# Mutating a minibinder against a BON domain-containing protein

The target is a BON domain-containing protein from Planctomycetota, possibly a single domain of it.

Target sequence: MQQSSTSQPDASFAVQADSHRNTSDRESSQETAVIKRIRFAFSTNPKVRAFSAGLQVSLEGSRIVLQGQAPSEADRQSLTALIRQAGVLGQICNHVLVG

The site is mostly helical and joins two stretches of the target, A33 to R49 and R84 to G87. It mixes nonpolar F40, A41, P46 and A86 with polar S43, T44 and Q85 and positively charged K36, R37, R49 and R84.

Starting binder, 94 residues: SKEEFEKLAEELEERMEKLFEKIKNNPKKLEYGKKIYKAFLKLKELGSEEGAGDAATYLYLIAEAEEEEVDEAYEEAIKELKKEIEKEKRKKAQ

Computed backbone of the complex, before any changes:
């Protein structure tokens, strides 16, 4: 059984089949649009874009999950503010490490 | 640095041109986008890297918005961009 499919996301958190029969039917194109909006904002902010390539942005349901590293706690906190400024209202789980 | 800002501004302008291609047949978004682009040019002239980036992001939001969201997205964008422009003007007046 293992025809693994195409480019699954990078594995940072893949494994979970937590209730695969209840998977709602969608990681919709709207979810992709939200991530693109956040990535656009990160790439246009001069302080954040310097480290944004190493950040991962994903959605878990309606929650926005950030992972990766930021140079300082202030930089880590600025990600949340920038996402709000880009008009994104979902709850943010900022798991970015400092250092 | 000033050279990094100019490179960012060129990248932002290129991205905004592509966004204008996406909205060119939507008169409301086009009109709103032109006003946001005008704010971008002013923030770039004032040397505001963060403001220029914000303007490009707001244009992206306009281009992406559903029809019933466009007016609200624009009002928020222009309100915030005007605040950034005023802040930068005060810094130059000092």
């Amino acid at each position: 059984m293992q025809q693994s499919s195409t480019s699954q996301p990078d594995a940072s958190f893949a494994v979970q089949a937590d209730s695969h029969r209840n998977t709602s039917d969608r990681e919709s194109s709207q979810e992709t649009a939200v991530i693109k909006r956040i990535r656009f904002a990160f790439s246009t902010n001069p302080k954040v874009r310097a480290f944004s390539a190493g950040l991962q942005v994903s959605l878990e349901g309606s929650r926005i999950v950030l992972q990766g590293q930021a140079p300082s706690e202030a930089d880590r906190q600025s990600l949340t503010a920038l996402i709000r400024q880009a008009g994104v209202l979902g709850q943010i789980c900022n798991h970015v490490l400092v250092g | 640095s000033k050279e990094e800002f100019e490179k960012l501004a060129e990248e932002l302008e290129e991205r905004m041109e592509k966004l204008f291609e996406k909205i060119k047949n939507n008169p409301k978004k086009l009109e709103y986008g032109k006003k946001i682009y005008k704010a971008f040019l002013k923030l770039k002239e004032l040397g505001s890297e963060e403001g220029a980036g914000d303007a490009a992001t707001y244009l992206y939001l306009i281009a992406e918005a559903e029809e019933e969201e466009v007016d609200e997205a624009y009002e928020e964008a222009i309100k915030e961009l005007k605040k950034e422009i005023e802040k930068e003007k005060r810094k130059k007046a000092q």

Every structure and outcome here is computed, and none is measured. Each variant is made from and compared with the baseline, the best design so far.

## D54->H and Y58->R

On binder helix 3, D54 hydrogen-bonds to target Q85, which Y58 only grazes. Following D54->H and Y58->R, how does binding compare with the baseline?

It is predicted to be far better, and both mutations are kept. H54 rests against target Q85, while R58 only brushes it. Elsewhere, binder L19 meets target F40, binder E50 pairs with target K47, and binder R15 nears the like-charged target R49. Neither mutation can be credited alone.

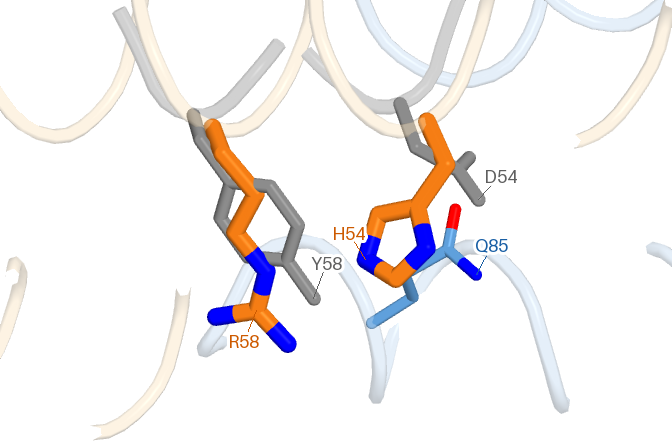
D54->H and Y58->R beside target Q85, with old side chains gray, new ones orange and target residues blue. Each close-up shows one of several predicted models, with close polar atoms joined by dashes; a bond that most other predictions lack is treated as absent in the text.

## E14->K and R15->M

On binder helix 1, E14 has no lasting target contact. R15 lies against target F40, hydrogen-bonds to S43 and sits near R49. Do E14->K and R15->M improve binding?

Yes, predicted binding improves, and this becomes the baseline. K14 makes no stable contact, and M15 still covers target F40. Binder E64 gains packing against target R37, though binder L8 and E50 lose contacts. Methionine may help by keeping nonpolar contact without repelling target R49, but its effect is not isolated.

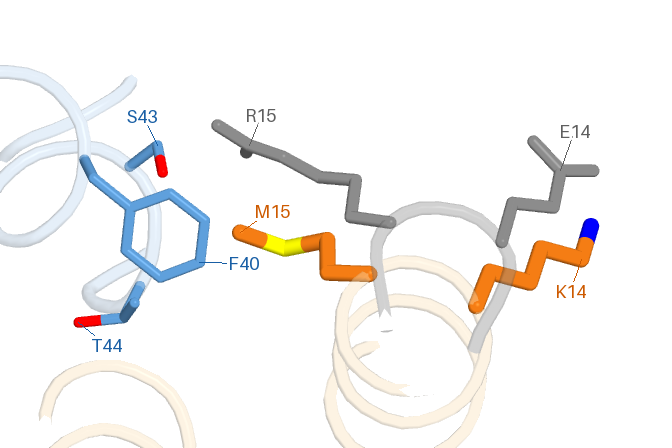
R15->M and E14->K with target F40, S43 and T44.

## L19->K and R58->Y

Binder L19, on helix 1, touches target F40, and binder R58 now hydrogen-bonds to the backbone of target Q85. Is binding lost with L19->K and R58->Y?

Yes, predicted binding declines sharply. No reliable pose emerges, but lysine plausibly suits the aromatic patch poorly, and tyrosine may miss the backbone bond.

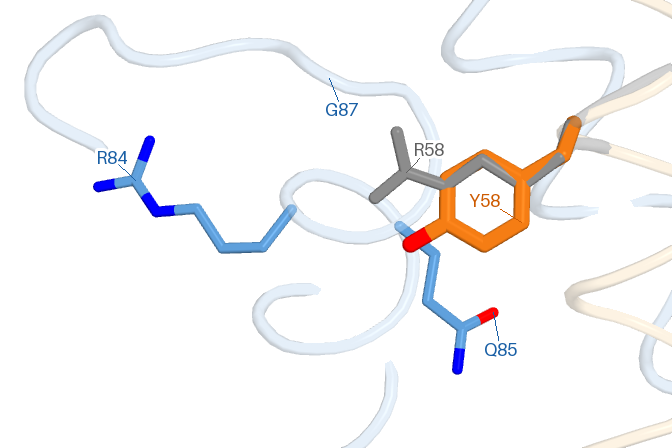
R58->Y laid onto the earlier design's pose, with target R84, Q85 and G87.

## L19->M and R58->L

With binder L19 still against target F40 and binder R58 bonded to target Q85, are L19->M and R58->L favourable?

No, they are predicted to be strongly unfavourable. M19 has no persistent contact, L58 only skims target Q85, and binder L61 and E64 lose some packing. Leucine's side chain cannot donate a hydrogen bond, and nonpolar character alone may not suffice at binder position 19.

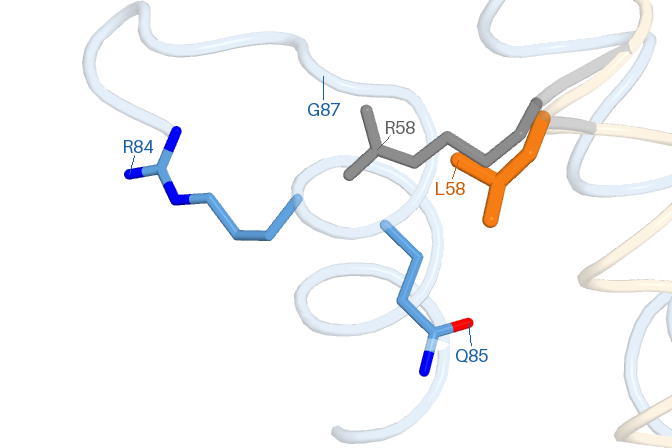
R58->L with target R84, Q85 and G87.

## R58->N and E64->Y

Binder R58 bonds to the target Q85 backbone, while E64, further along helix 3, forms a salt bridge with target R37. Does binding rise after R58->N and E64->Y?

No, computed binding falls steeply, and the pose is uncertain. Tyrosine cannot supply the negative charge, and asparagine may be too short to reach the backbone.

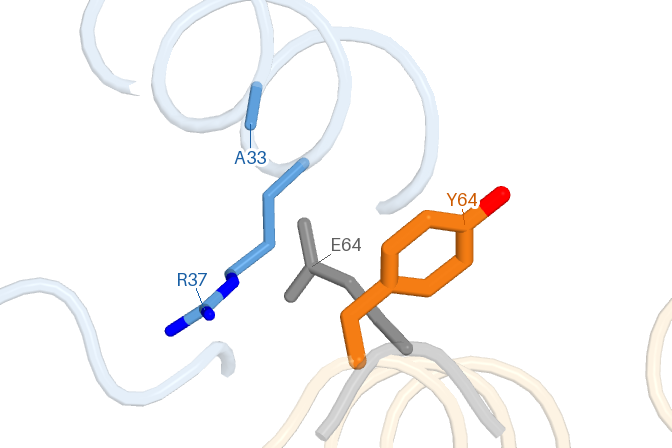
E64->Y with target A33 and R37.

## H54->T and R58->K

Binder H54 leans on target Q85, whose backbone accepts a hydrogen bond from binder R58. How does binding compare with the baseline after H54->T and R58->K?

It is predicted to be much worse. Yet K58 keeps the backbone bond, T54 hydrogen-bonds to target Q85, and new bonds form to target T44. Binder E64 loses its packing against target R37, but the contacts do not readily explain so large a drop.

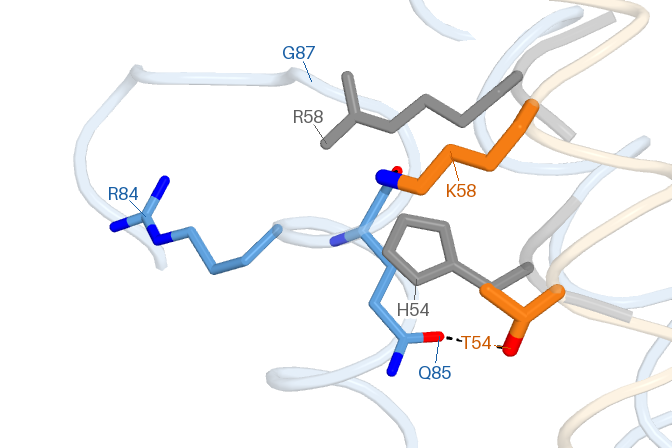
R58->K and H54->T with target R84, Q85 and G87.

## L12->I and L19->S

On binder helix 1, L12 contacts target T44 and L19 contacts target F40. Do L12->I and L19->S improve binding?

No, they make predicted binding far worse. I12 scarcely reaches target T44 and S19 loses target F40, although binder E50 regains its salt bridge. Reduced packing along helix 1 is a likely cause.

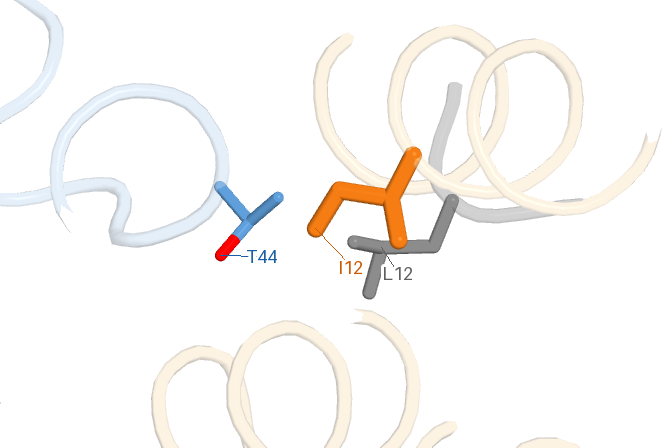
L12->I with target T44.

## R58->W and E64->V

Binder R58 holds the target Q85 backbone, and binder E64 pairs with target R37. Is binding lost with R58->W and E64->V?

Yes, modelled binding drops heavily, with no dependable placement of the binder. Valine cannot form the salt bridge, and rigid tryptophan may be a poor substitute for flexible arginine.

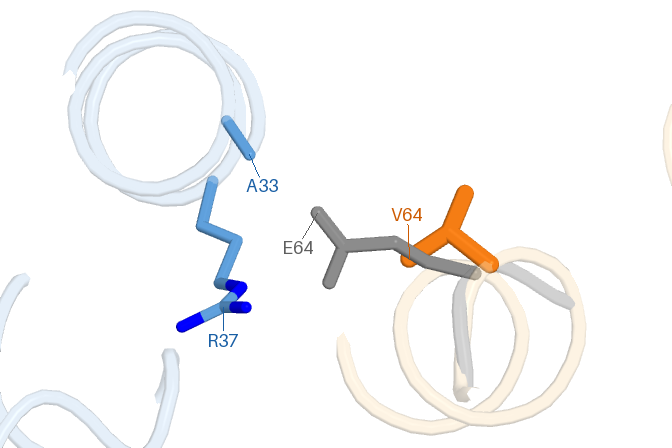
E64->V laid onto the earlier design's pose, with target A33 and R37.

## H54->N and Y60->S

Binder H54 touches target Q85, and binder Y60, also on helix 3, spreads across target K36, R37 and F40. Are H54->N and Y60->S favourable?

No, the prediction is highly unfavourable, and the pose is unresolved. Serine is probably too small to replace a ring that covers both an aromatic side chain and the carbon-rich stems of basic ones.

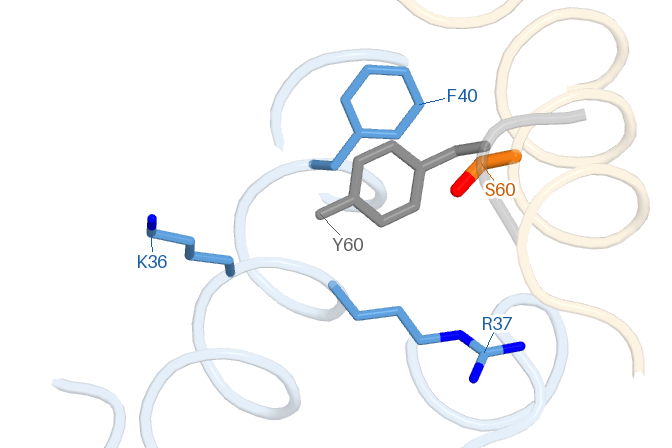
Y60->S with target K36, R37 and F40.

## A52->I and E84->R

Binder A52, on helix 3, has no stable target contact, and binder E84, on helix 4, only grazes target Q85. Does binding rise after A52->I and E84->R?

Yes, predicted binding rises, and both mutations join the baseline. I52 still makes no lasting contact, and binder R84 only brushes target Q85. The contacts leave this gain unexplained.

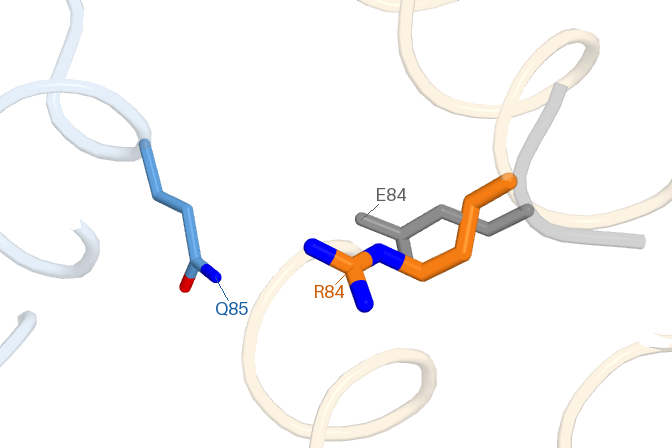
Binder E84->R with target Q85.

## L19->V and E64->R

Binder L19 sits against target F40, and binder E64 bridges to target R37. Following L19->V and E64->R, how does binding compare with the baseline?

It is expected to be far worse, and no trustworthy pose is found. R64 would face a like charge in target R37, while the shorter valine may fall short of target F40.

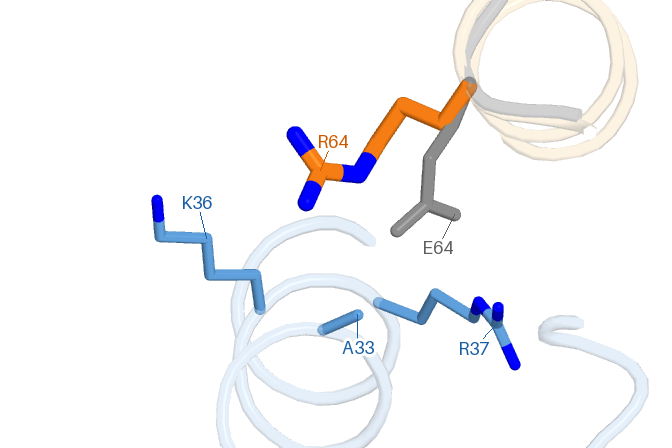
E64->R laid onto the earlier design's pose, with target A33, K36 and R37.

## L8->I and Y60->Q

Binder L8, on helix 1, now touches target P46, while binder Y60 covers target K36, R37 and F40. Do L8->I and Y60->Q improve binding?

No, computed binding is much worse, and the binder cannot be placed with confidence. Glutamine lacks tyrosine's broad, flat surface, which may matter, though isoleucine's different branching could also contribute.

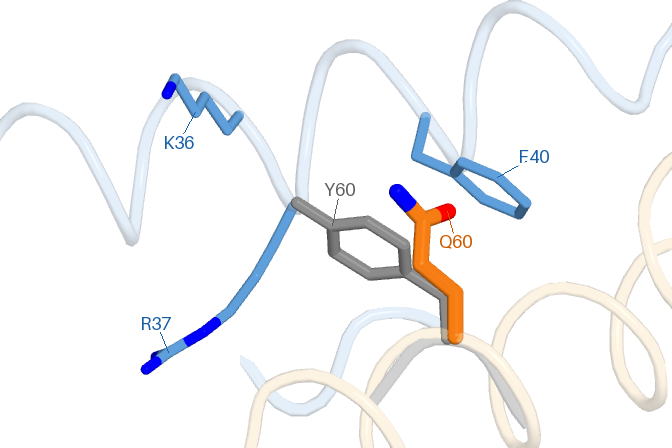
Y60->Q laid onto the earlier design's pose, with target K36, R37 and F40.

## T57->L and L61->F

On binder helix 3, T57 nestles against target A41 and A86, and L61 against target R37 and A86. Is binding lost with T57->L and L61->F?

Yes, predicted binding declines greatly. L57 contacts target F40 and A41, and F61 keeps leucine's partners. Some contacts appear elsewhere, but binder R58 loses its backbone bond to target Q85. The added bulk may change how the helix sits.

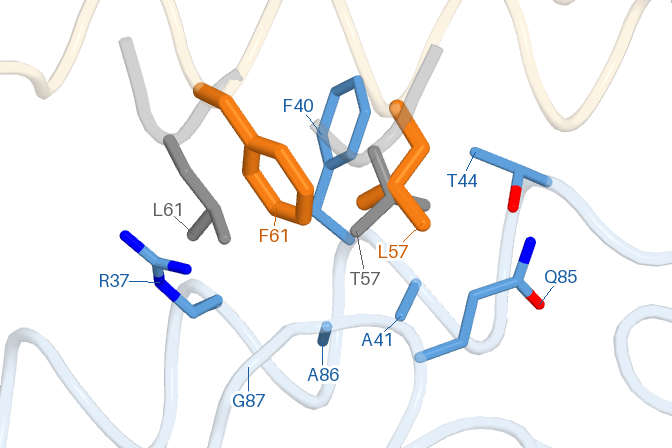
T57->L and L61->F with target R37, F40, A41, T44, Q85, A86 and G87.

## R58->Y and E66->D

Binder R58 bonds to the target Q85 backbone, whereas binder E66, in a loop, has no persistent target contact. Are R58->Y and E66->D favourable?

No, they are modelled as very unfavourable. Y58 only skims target Q85, and D66 finds no lasting partner. Binder H54 and T57 gain hydrogen bonds, but T57 leaves target A41. Losing arginine is the likelier cause, since position 66 lies outside the contacts.

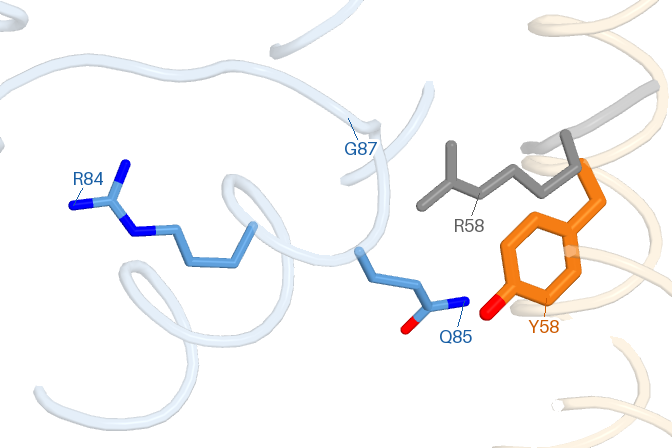
R58->Y with target R84, Q85 and G87.

## E50->L and Y60->M

On binder helix 3, E50 lightly touches target Q85, and Y60 spans target K36, R37 and F40. Does binding rise after E50->L and Y60->M?

No, predicted binding falls a long way. L50 just grazes target N45, and M60 keeps target R37 and F40 but loses K36. Binder E49 gains target P46, while binder T57 loses target A41. Methionine seems to replace the ring only in part.

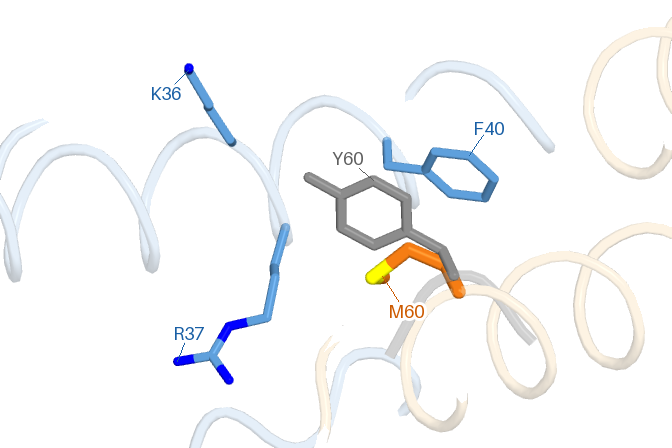
Y60->M with target K36, R37 and F40.

## Y60->R and L61->I

Binder Y60 lies across target K36, R37 and F40, and binder L61 meets target R37 and A86. How does binding compare with the baseline after Y60->R and L61->I?

It is predicted to be far weaker, with no convincing pose. Arginine would bring positive charge to an already positive patch, and isoleucine may fit less well than leucine.

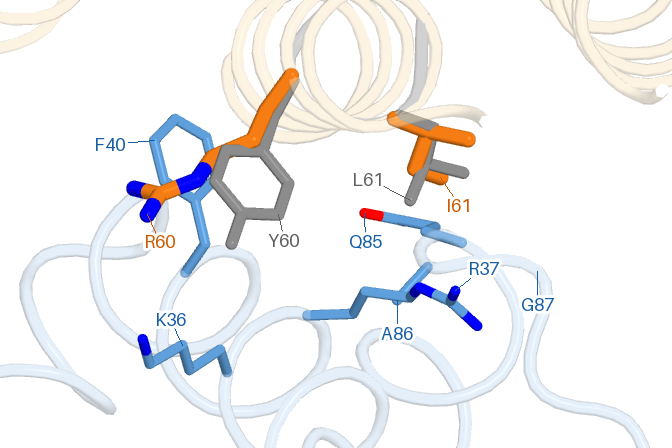
L61->I and Y60->R laid onto the earlier design's pose, with target K36, R37, F40, Q85, A86 and G87.

## What this target wants from a binder

The best design carries E14->K, R15->M, A52->I, D54->H, Y58->R and E84->R. It is predicted to bind far better than the start, with a confidently modelled interface.

Final sequence: SKEEFEKLAEELEKMMEKLFEKIKNNPKKLEYGKKIYKAFLKLKELGSEEGIGHAATRLYLIAEAEEEEVDEAYEEAIKELKKRIEKEKRKKAQ

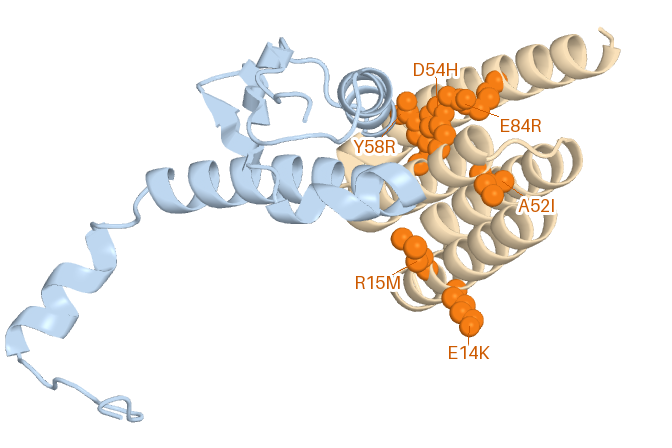
The final complex, with the target pale blue, the binder pale orange and side chains that differ from the start as orange spheres.

Mutations come in pairs throughout, so preferences at single positions are inferences. On binder helix 1, the predictions favour nonpolar side chains: L8 at target P46, L12 at target T44, and M15 and L19 at target F40. Binder E11, never varied, adds a salt bridge to target R49.

On binder helix 3, they favour H54 against target Q85, R58 reaching that residue's backbone, aromatic Y60 across target K36, R37 and F40, and acidic E64 opposite target R37. Binder T57 and L61 appear suitably sized for the surface around target A41 and A86.

The predictions argue against shortening binder L19, replacing R58 or the Y60 ring, enlarging positions 57 and 61 together, removing the acid at 64, or facing target K36 and R37 with positive charge.